Q: What is the target?

A: An immunity protein from a contact-dependent growth inhibition system in Nocardiopsaceae, possibly just one domain.

Q: The binder is an antibody Fv, numbered sequentially along each chain.

Target: METPEEKYKNLSYLFNCYLHQDWTIEGENLSEVFDSSQALQNLSGGIQREAETLLAEEYDNQFLDDIFFGQWGAGYEPEADGLDDWQHVLKEIVRYCDRYTEVE

Starting design: VH: EVQLQQSGAELVKPGASVKLSCKASGYTLTSYVMHWVKQRPGRGLEWIGRINRESGKTKYNEKFKSKATLTVDKPSSTAYMQLSSLTSEDSAVYYCARLEHPGRATKIYWGQGTTLTVSS VL: QAVVTQESALTTSPGETVTLTCRSSTGIVRRRNYVNWVQEKPDHLFTGLIGGRSNRVPGVPARFSGSLIGNKAALTITGAQTEDEAIYFCALRLRDYDVFGGGTKLTVL

Here is the predicted structure of the unmutated complex.
């Protein structure tokens, strides 16, 4: 049985290592955090695919809160980007990763 | 495992500068932010600031902006704090500290501290 | 300038429950704020107890718990032991800055 951290290793790395308690040193929003780190940009394909997979599960907000805040220790909150919930954050993550995972 | 090894005690004269170091081991820690904290006897802890090892970006407590300068040396995984224009008020134990993972699995790592004595 | 206030000293007895508090001069401590609780024992031995909002650091005894009470962060020790005699600091993340309280000296007699 895989834990969420094992199943979503790249996405959880984004939160464990960048979007944690001290995340605002990296930037003021998701876009700035991604732009600040070559390591995140190099992992953007994995992050994007895992974000898409998590979105496809259609978990409710409480379940996602338990993952992000509880298991992955997020310091980042959706309101930092004016977003309503974690589903919207995941969609924005997918969109930002397009900048670094071009297939054309 | 993360270990934070700080430089040894310093005895300096007023007006001088000193550079304290904090070396992190466990190389995967390059993604973590290093915090610096001041402890004077009977006066508790004061947060000085934090630095991102990768970008060199910093955040400072306003009280320390003109006193402390935080830097990193990426190849050696060493963070530095320079304290300038030293006075007796700067005599304290200085710690570096790092959170490995906020939340449920959080481990909090503290260096052993560096004692700075500023004496005429 | 934000000031974080803690009780300067508290005395308890083995087996008793004691609660330490931590409040900000400039704001309400909310569920979303990071609160860290750190124990200092002699010779500058610092041990993290509570990280994040209320999460006990692995290996820390279950008698330690973090919570919010009113507008304050709280550290509760349920069934205090003589080895819990120490100084306890809270650190609040207030926007972009971390602010430490002055520390609470807990005496267990």
């Amino acid at each position: 049985m895989e834990t969420p951290e094992e199943k979503y290793k790249n996405l959880s790395y984004l939160f464990n290592c960048y979007l944690h308690q001290d995340w605002t040193i990296e930037g003021e929003n998701l876009s700035e955090v991604f732009d600040s780190s070559q390591a995140l940009q190099n992992l953007s394909g994995g992050i994007q695919r895992e974000a898409e997979t998590l979105l496809a599960e259609e978990y409710d907000n409480q379940f996602l809160d338990d993952i992000f805040f509880g298991q992955w220790g997020a310091g980042y909150e959706p309101e930092a980007d004016g977003l309503d919930d974690w589903q919207h954050v995941l969609k924005e993550i997918v969109r930002y990763c397009d900048r670094y995972t071009e297939v054309e | 495992e993360v270990q934070l090894q700080q430089s040894g005690a310093e005895l300096v004269k007023p007006g001088a500068s000193v550079k304290l170091s904090c070396k992190a081991s466990g190389y995967t820690l390059t993604s973590y932010v290093m915090h610096w904290v001041k402890q004077r006897p009977g006066r508790g802890l004061e947060w000085i600031g934090r630095i991102n090892r990768e970008s060199g970006k910093t955040k400072y407590n306003e009280k320390f902006k003109s006193k402390a300068t935080l830097t990193v040396d990426k190849p050696s995984s060493t963070a530095y704090m320079q304290l300038s224009s030293l006075t007796s008020e700067d005599s304290a134990v200085y710690y570096c500290a790092r959170l490995e993972h906020p939340g449920r699995a959080t481990k909090i790592y503290w260096g052993q501290g560096t004692t700075l004595t500023v004496s005429s | 300038q934000a000031v974080v206030t803690q009780e300067s000293a508290l005395t308890t007895s083995p087996g008793e429950t004691v609660t330490l508090t931590c409040r900000s001069s400039t704001g309400i401590v909310r569920r979303r704020n990071y609160v860290n609780w750190v124990q200092e024992k002699p010779d500058h031995l610092f041990t993290g107890l509570i990280g994040g909002r209320s999460n006990r650091v692995p290996g820390v005894p279950a008698r330690f718990s973090g919570s919010l009470i009113g507008n304050k962060a709280a550290l509760t020790i349920t069934g205090a032991q003589t080895e819990d005699e120490a100084i306890y600091f809270c650190a609040l993340r207030l926007r972009d800055y971390d602010v430490f309280g002055g520390g609470t000296k807990l005496t267990v007699l």

Where is the site?

A: It spans helices and loops, mainly around target residues Y13–E28 and F69–E79. Binder residues are marked heavy or light; unmarked ones are the target's. All structures and outcomes here are computational predictions, judged at the interface. The starting design has no reliable pose, so its contacts are unknown.

Q: Verdict on the opening round, light D98N in CDR-L3?

A: Predicted to be detrimental. The swap removes a negative charge, but neither version docks convincingly, so the cause is unclear.

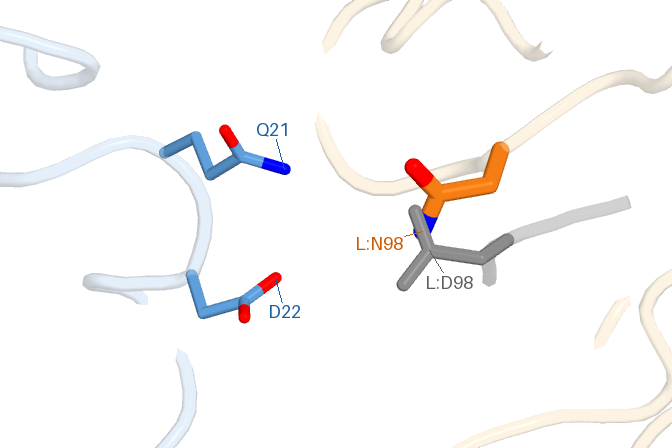
Light D98N near target Q21 and D22, with the old side chain gray, the new one orange and target residues blue. Here and below, any dashes link polar atoms that lie close in one sampled model; the discussion ignores those that don't recur across predictions.

Q: How does heavy P102A, in CDR-H3, fare against the working design?

A: About equally, by prediction. Alanine may loosen the loop, but the pose stays uncertain.

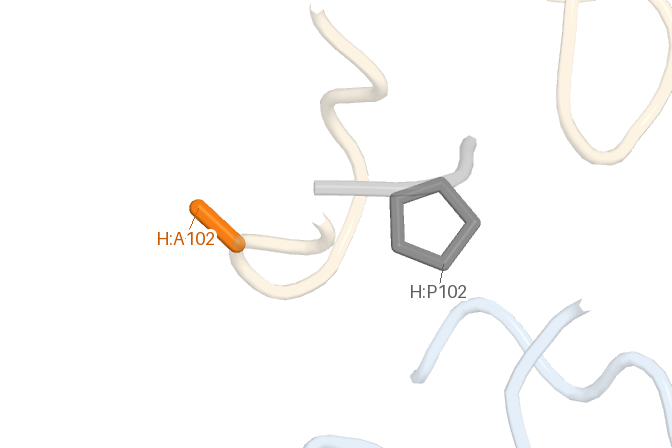
Heavy P102A, with the old binder laid onto the new pose and no target residue close enough to draw.

Q: Is the binder improved by heavy R53E in CDR-H2 with light R93E in CDR-L3?

A: It appears not; predicted binding worsens. Both reverse a positive charge, but no dependable pose explains the loss.

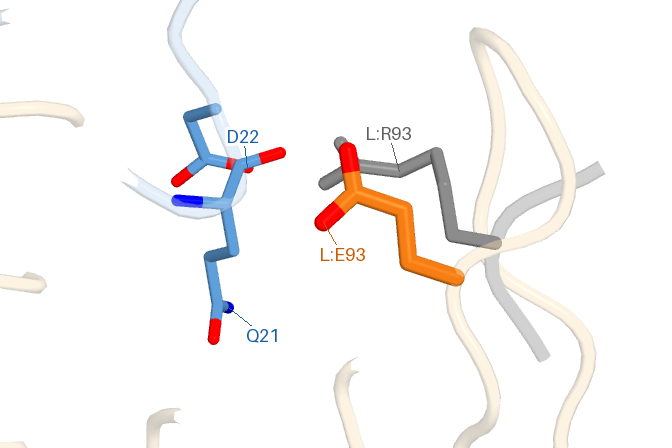
Light R93E near target Q21 and D22.

Q: Does heavy P102T with light R93Y bind better?

A: No, modelled binding is on a par, and the binder's placement remains unresolved.

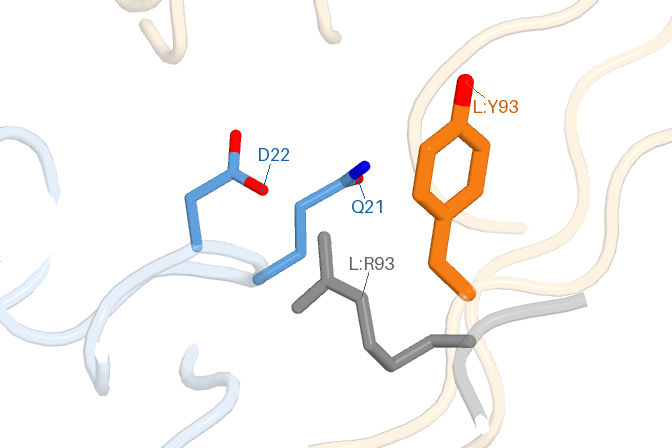
Light R93Y near target Q21 and D22.

Q: Verdict on light R93N with light D96S?

A: Detrimental, as computed. Two CDR-L3 charges become neutral polar groups, with no trustworthy contacts to interpret.

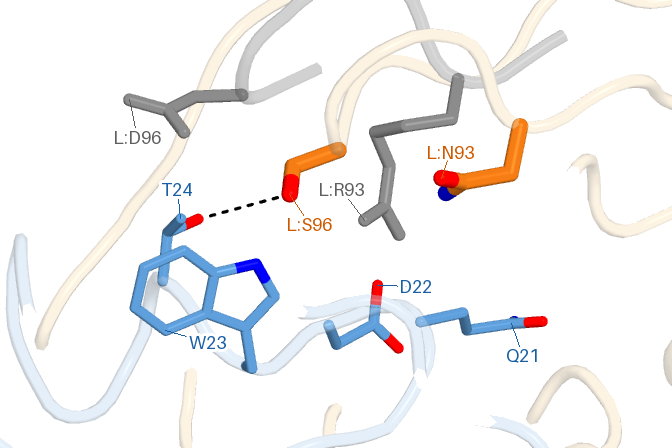
Light R93N and light D96S near target Q21, D22, W23 and T24.

Q: The working design is still the original. How does heavy P102A fare with light Y34F, in CDR-L1?

A: It is predicted to fare better, and both swaps are kept. A pose emerges: light F34 rests against Q21, A74 and G75, while heavy A102 grazes N16. Since the alanine alone made little difference, the phenylalanine probably matters, perhaps because a ring without a hydroxyl is easier to bury there.

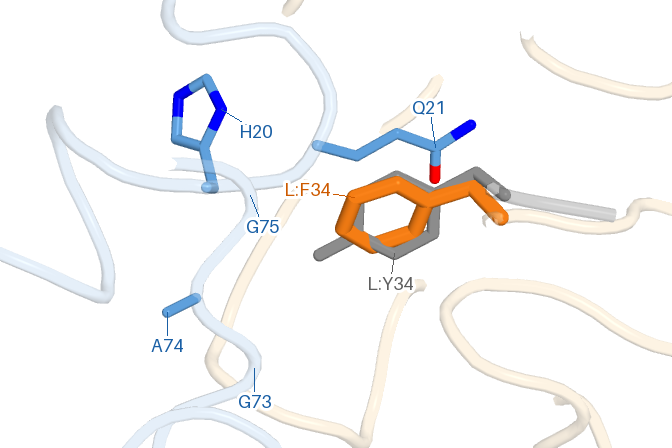
Light Y34F beside target Q21, A74 and G75.

Q: Heavy N52 contacts I25 and hydrogen-bonds to E26. Heavy R104 contacts Q71 and bonds to the G70 backbone. Do heavy N52K and heavy R104Y help?

A: Apparently not; the prediction hardly changes. Heavy K52 keeps I25 and forms a salt bridge with E26, while heavy Y104 only brushes G70 and Q71. Trading a hydrogen bond for an ion pair may gain little when water competes.

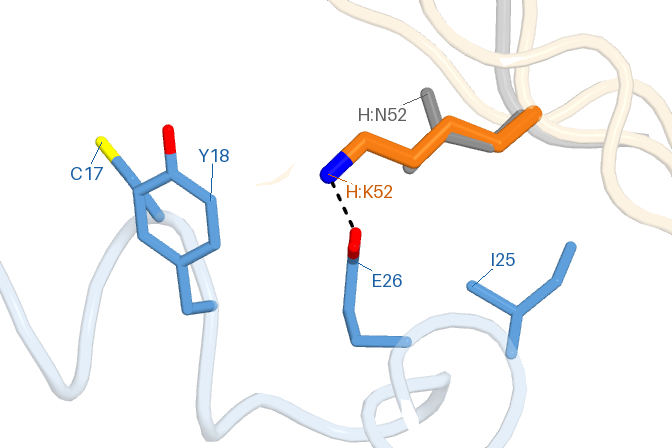
Heavy N52K beside target C17, Y18, I25 and E26.

Q: Does heavy R104Y alone, replacing that same arginine, improve binding?

A: No, predicted binding is comparable. The tyrosine lies against Q71 without the G70 bond, suggesting that bond is dispensable. The working design stands.

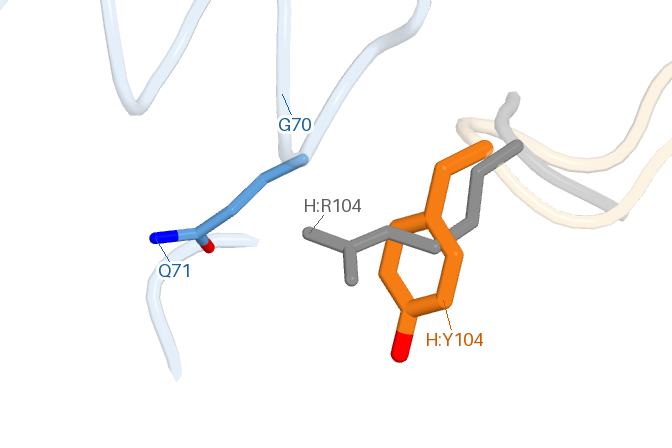
Heavy R104Y beside target G70 and Q71.

Q: Heavy H101 packs against H20, Q21 and D22 and hydrogen-bonds to D22; light R95 has no consistent partner. Verdict on heavy H101Y with light R95K?

A: Beneficial in the model; both join the working design. The tyrosine keeps the histidine's contacts, and the lysine has no regular partner either. Elsewhere, heavy N52 bonds to the C17 backbone, and heavy E54 bonds to Y13 and meets Y18. Heavy R50 loses T24, heavy K59 loses E28, and light R32 loses F69. The larger ring may reseat the binder, but neither swap is isolated.

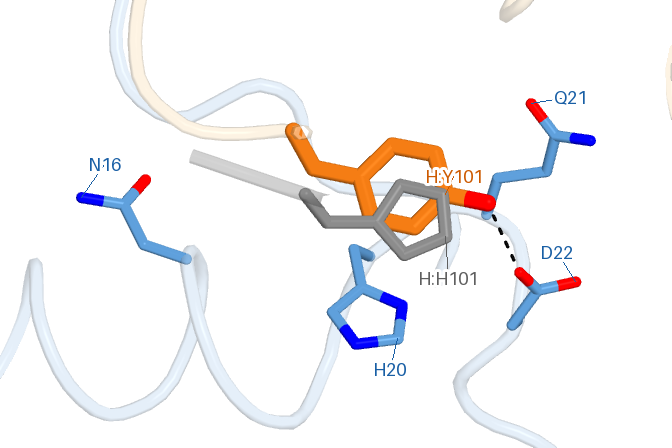
Heavy H101Y beside target H20, Q21 and D22.

Q: Heavy Y101 holds H20–D22, and light F34 touches Q21 and G75. How do heavy Y101R and light F34W fare?

A: Worse, by prediction. The tryptophan covers much the same patch, but the arginine leaves H20–D22 for a salt bridge with E5 and bonds to N16 and the Q71 backbone. The heavy chain's bonds to C17 and Y13 vanish. The new polar links seemingly cannot replace a well-seated ring, though the tryptophan may share the blame.

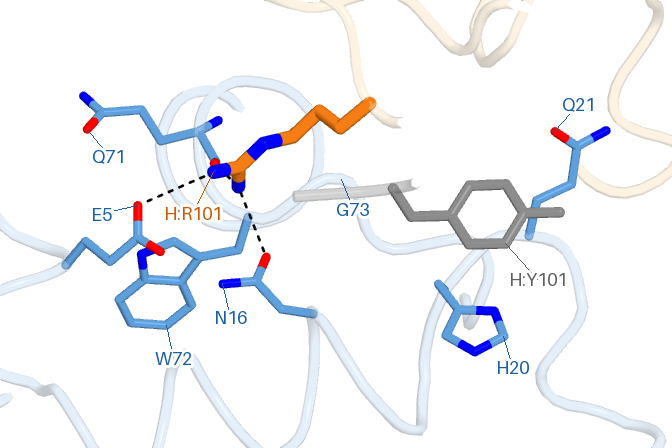
Heavy Y101R among target E5, N16, H20, Q21 and Q71.

Q: Light N36 skims Q21, and the light G52 backbone bonds to it. Do light N36K and light G52V help, alongside heavy Y101I at the H20–D22 loop?

A: It appears not; computed binding weakens. The lysine still skims Q21, and the valine packs there without the backbone bond. The isoleucine touches H20 and G73 but cannot hydrogen-bond to D22. CDR-H2 also loses its links to Y13, C17 and Y18. Any of these losses could contribute.

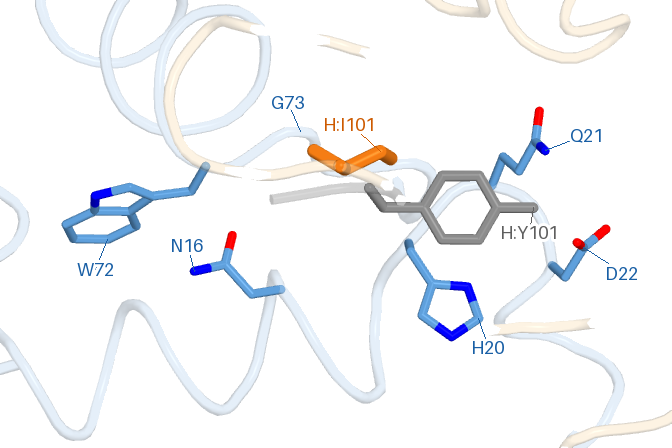
Heavy Y101I near target H20, Q21, D22 and G73.

Q: Heavy R104 now touches Q71 and forms a salt bridge with D66. Does heavy R104K with heavy Y101I improve binding?

A: No, predicted binding declines sharply. The lysine misses D66 and scarcely reaches Q71. The isoleucine retains only Q21, and the same CDR-H2 links disappear. This recurring pattern suggests the tyrosine helps position the neighboring loop.

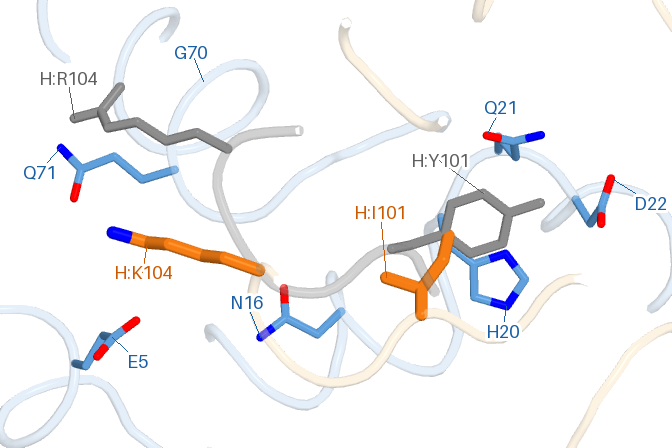
Heavy Y101I and heavy R104K near target H20, Q21, D22 and Q71.

Q: Heavy K57, in CDR-H2, lies against E26 and bonds to S36. Verdict on heavy K57H?

A: Predicted to be beneficial, so it is kept. Histidine hydrogen-bonds to E26 and packs against both E26 and S36, although heavy N52 loses I25. A compact polar ring plausibly fits here better than a flexible lysine.

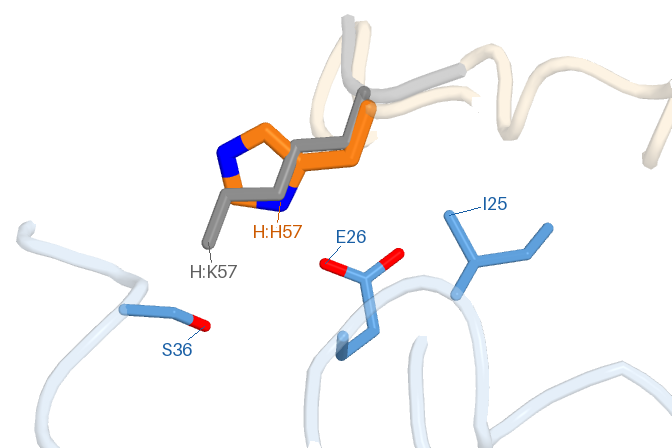
Heavy K57H beside target I25, E26 and S36.

Q: Heavy Y101 still holds H20–D22, and heavy G103 lightly touches G70, Q71 and G73. How do heavy Y101D and heavy G103Q fare?

A: Far worse in the prediction, with no credible pose left. Aspartate might repel D22, and glutamine might crowd a spot suited to glycine.

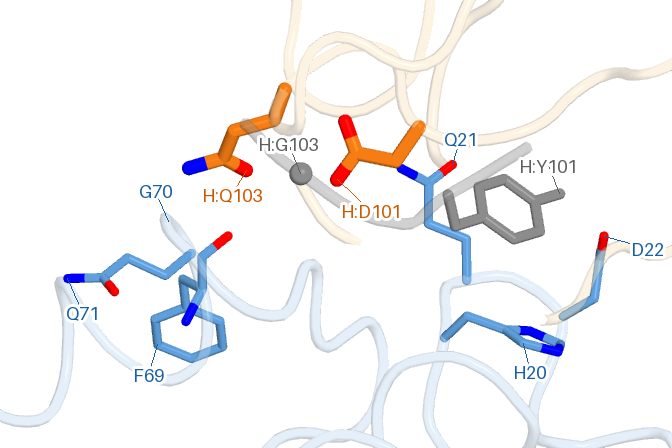
Heavy Y101D and heavy G103Q laid onto the earlier pose, near target H20–D22 and F69–Q71.

Q: Heavy R104 pairs with D66. Light R93 pairs with D22 and bonds to the Q21 backbone, and light D96 bonds to T24. Do heavy R104Y, light R93D and light D96N help?

A: It appears so in the model, and all are kept. Heavy Y104 packs against G70 and Q71, light N96 grazes E28, and light D93 sits near the like-charged D22. These contacts explain the gain poorly. It may arise elsewhere: heavy V33 and heavy N52 gain I25, and light R53 bonds to the A74 backbone. No single swap earns the credit.

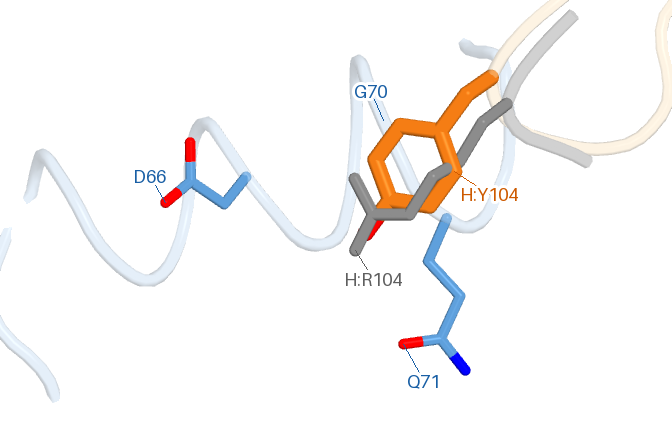
Heavy R104Y near target D66, G70 and Q71.

Q: Which design is best overall?

A: That last one, carrying heavy K57H, H101Y, P102A and R104Y, and light Y34F, R93D, R95K and D96N. It is predicted to bind far better than the start, with moderate confidence in its interface.

Final design: VH: EVQLQQSGAELVKPGASVKLSCKASGYTLTSYVMHWVKQRPGRGLEWIGRINRESGHTKYNEKFKSKATLTVDKPSSTAYMQLSSLTSEDSAVYYCARLEYAGYATKIYWGQGTTLTVSS VL: QAVVTQESALTTSPGETVTLTCRSSTGIVRRRNFVNWVQEKPDHLFTGLIGGRSNRVPGVPARFSGSLIGNKAALTITGAQTEDEAIYFCALDLKNYDVFGGGTKLTVL

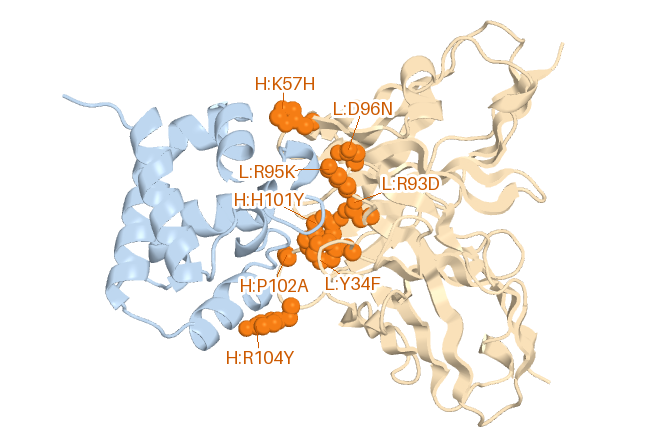
The final complex, with the target pale blue, the binder pale orange and changed side chains as orange spheres.

Q: What does this target want from a binder?

A: The predictions favor an aromatic hydrogen-bonder at heavy 101 against H20–D22, with heavy H35 and heavy R50 also engaging D22. They favor phenylalanine at light 34 against Q21 and G75, and histidine at heavy 57, joining heavy N52 and heavy S55 in bonding to E26. Heavy E54 bonds to Y13, heavy V33 covers I25, and light R53 pairs with E77. Heavy 104 accepts arginine or tyrosine.

They disfavor arginine, isoleucine or aspartate at heavy 101 and added bulk at heavy 103 or light 52, though these appear only in combinations. Charge alone is a poor guide: new salt bridges need not help, and the best design leaves light D93 and light D98 close to the target's acidic D22.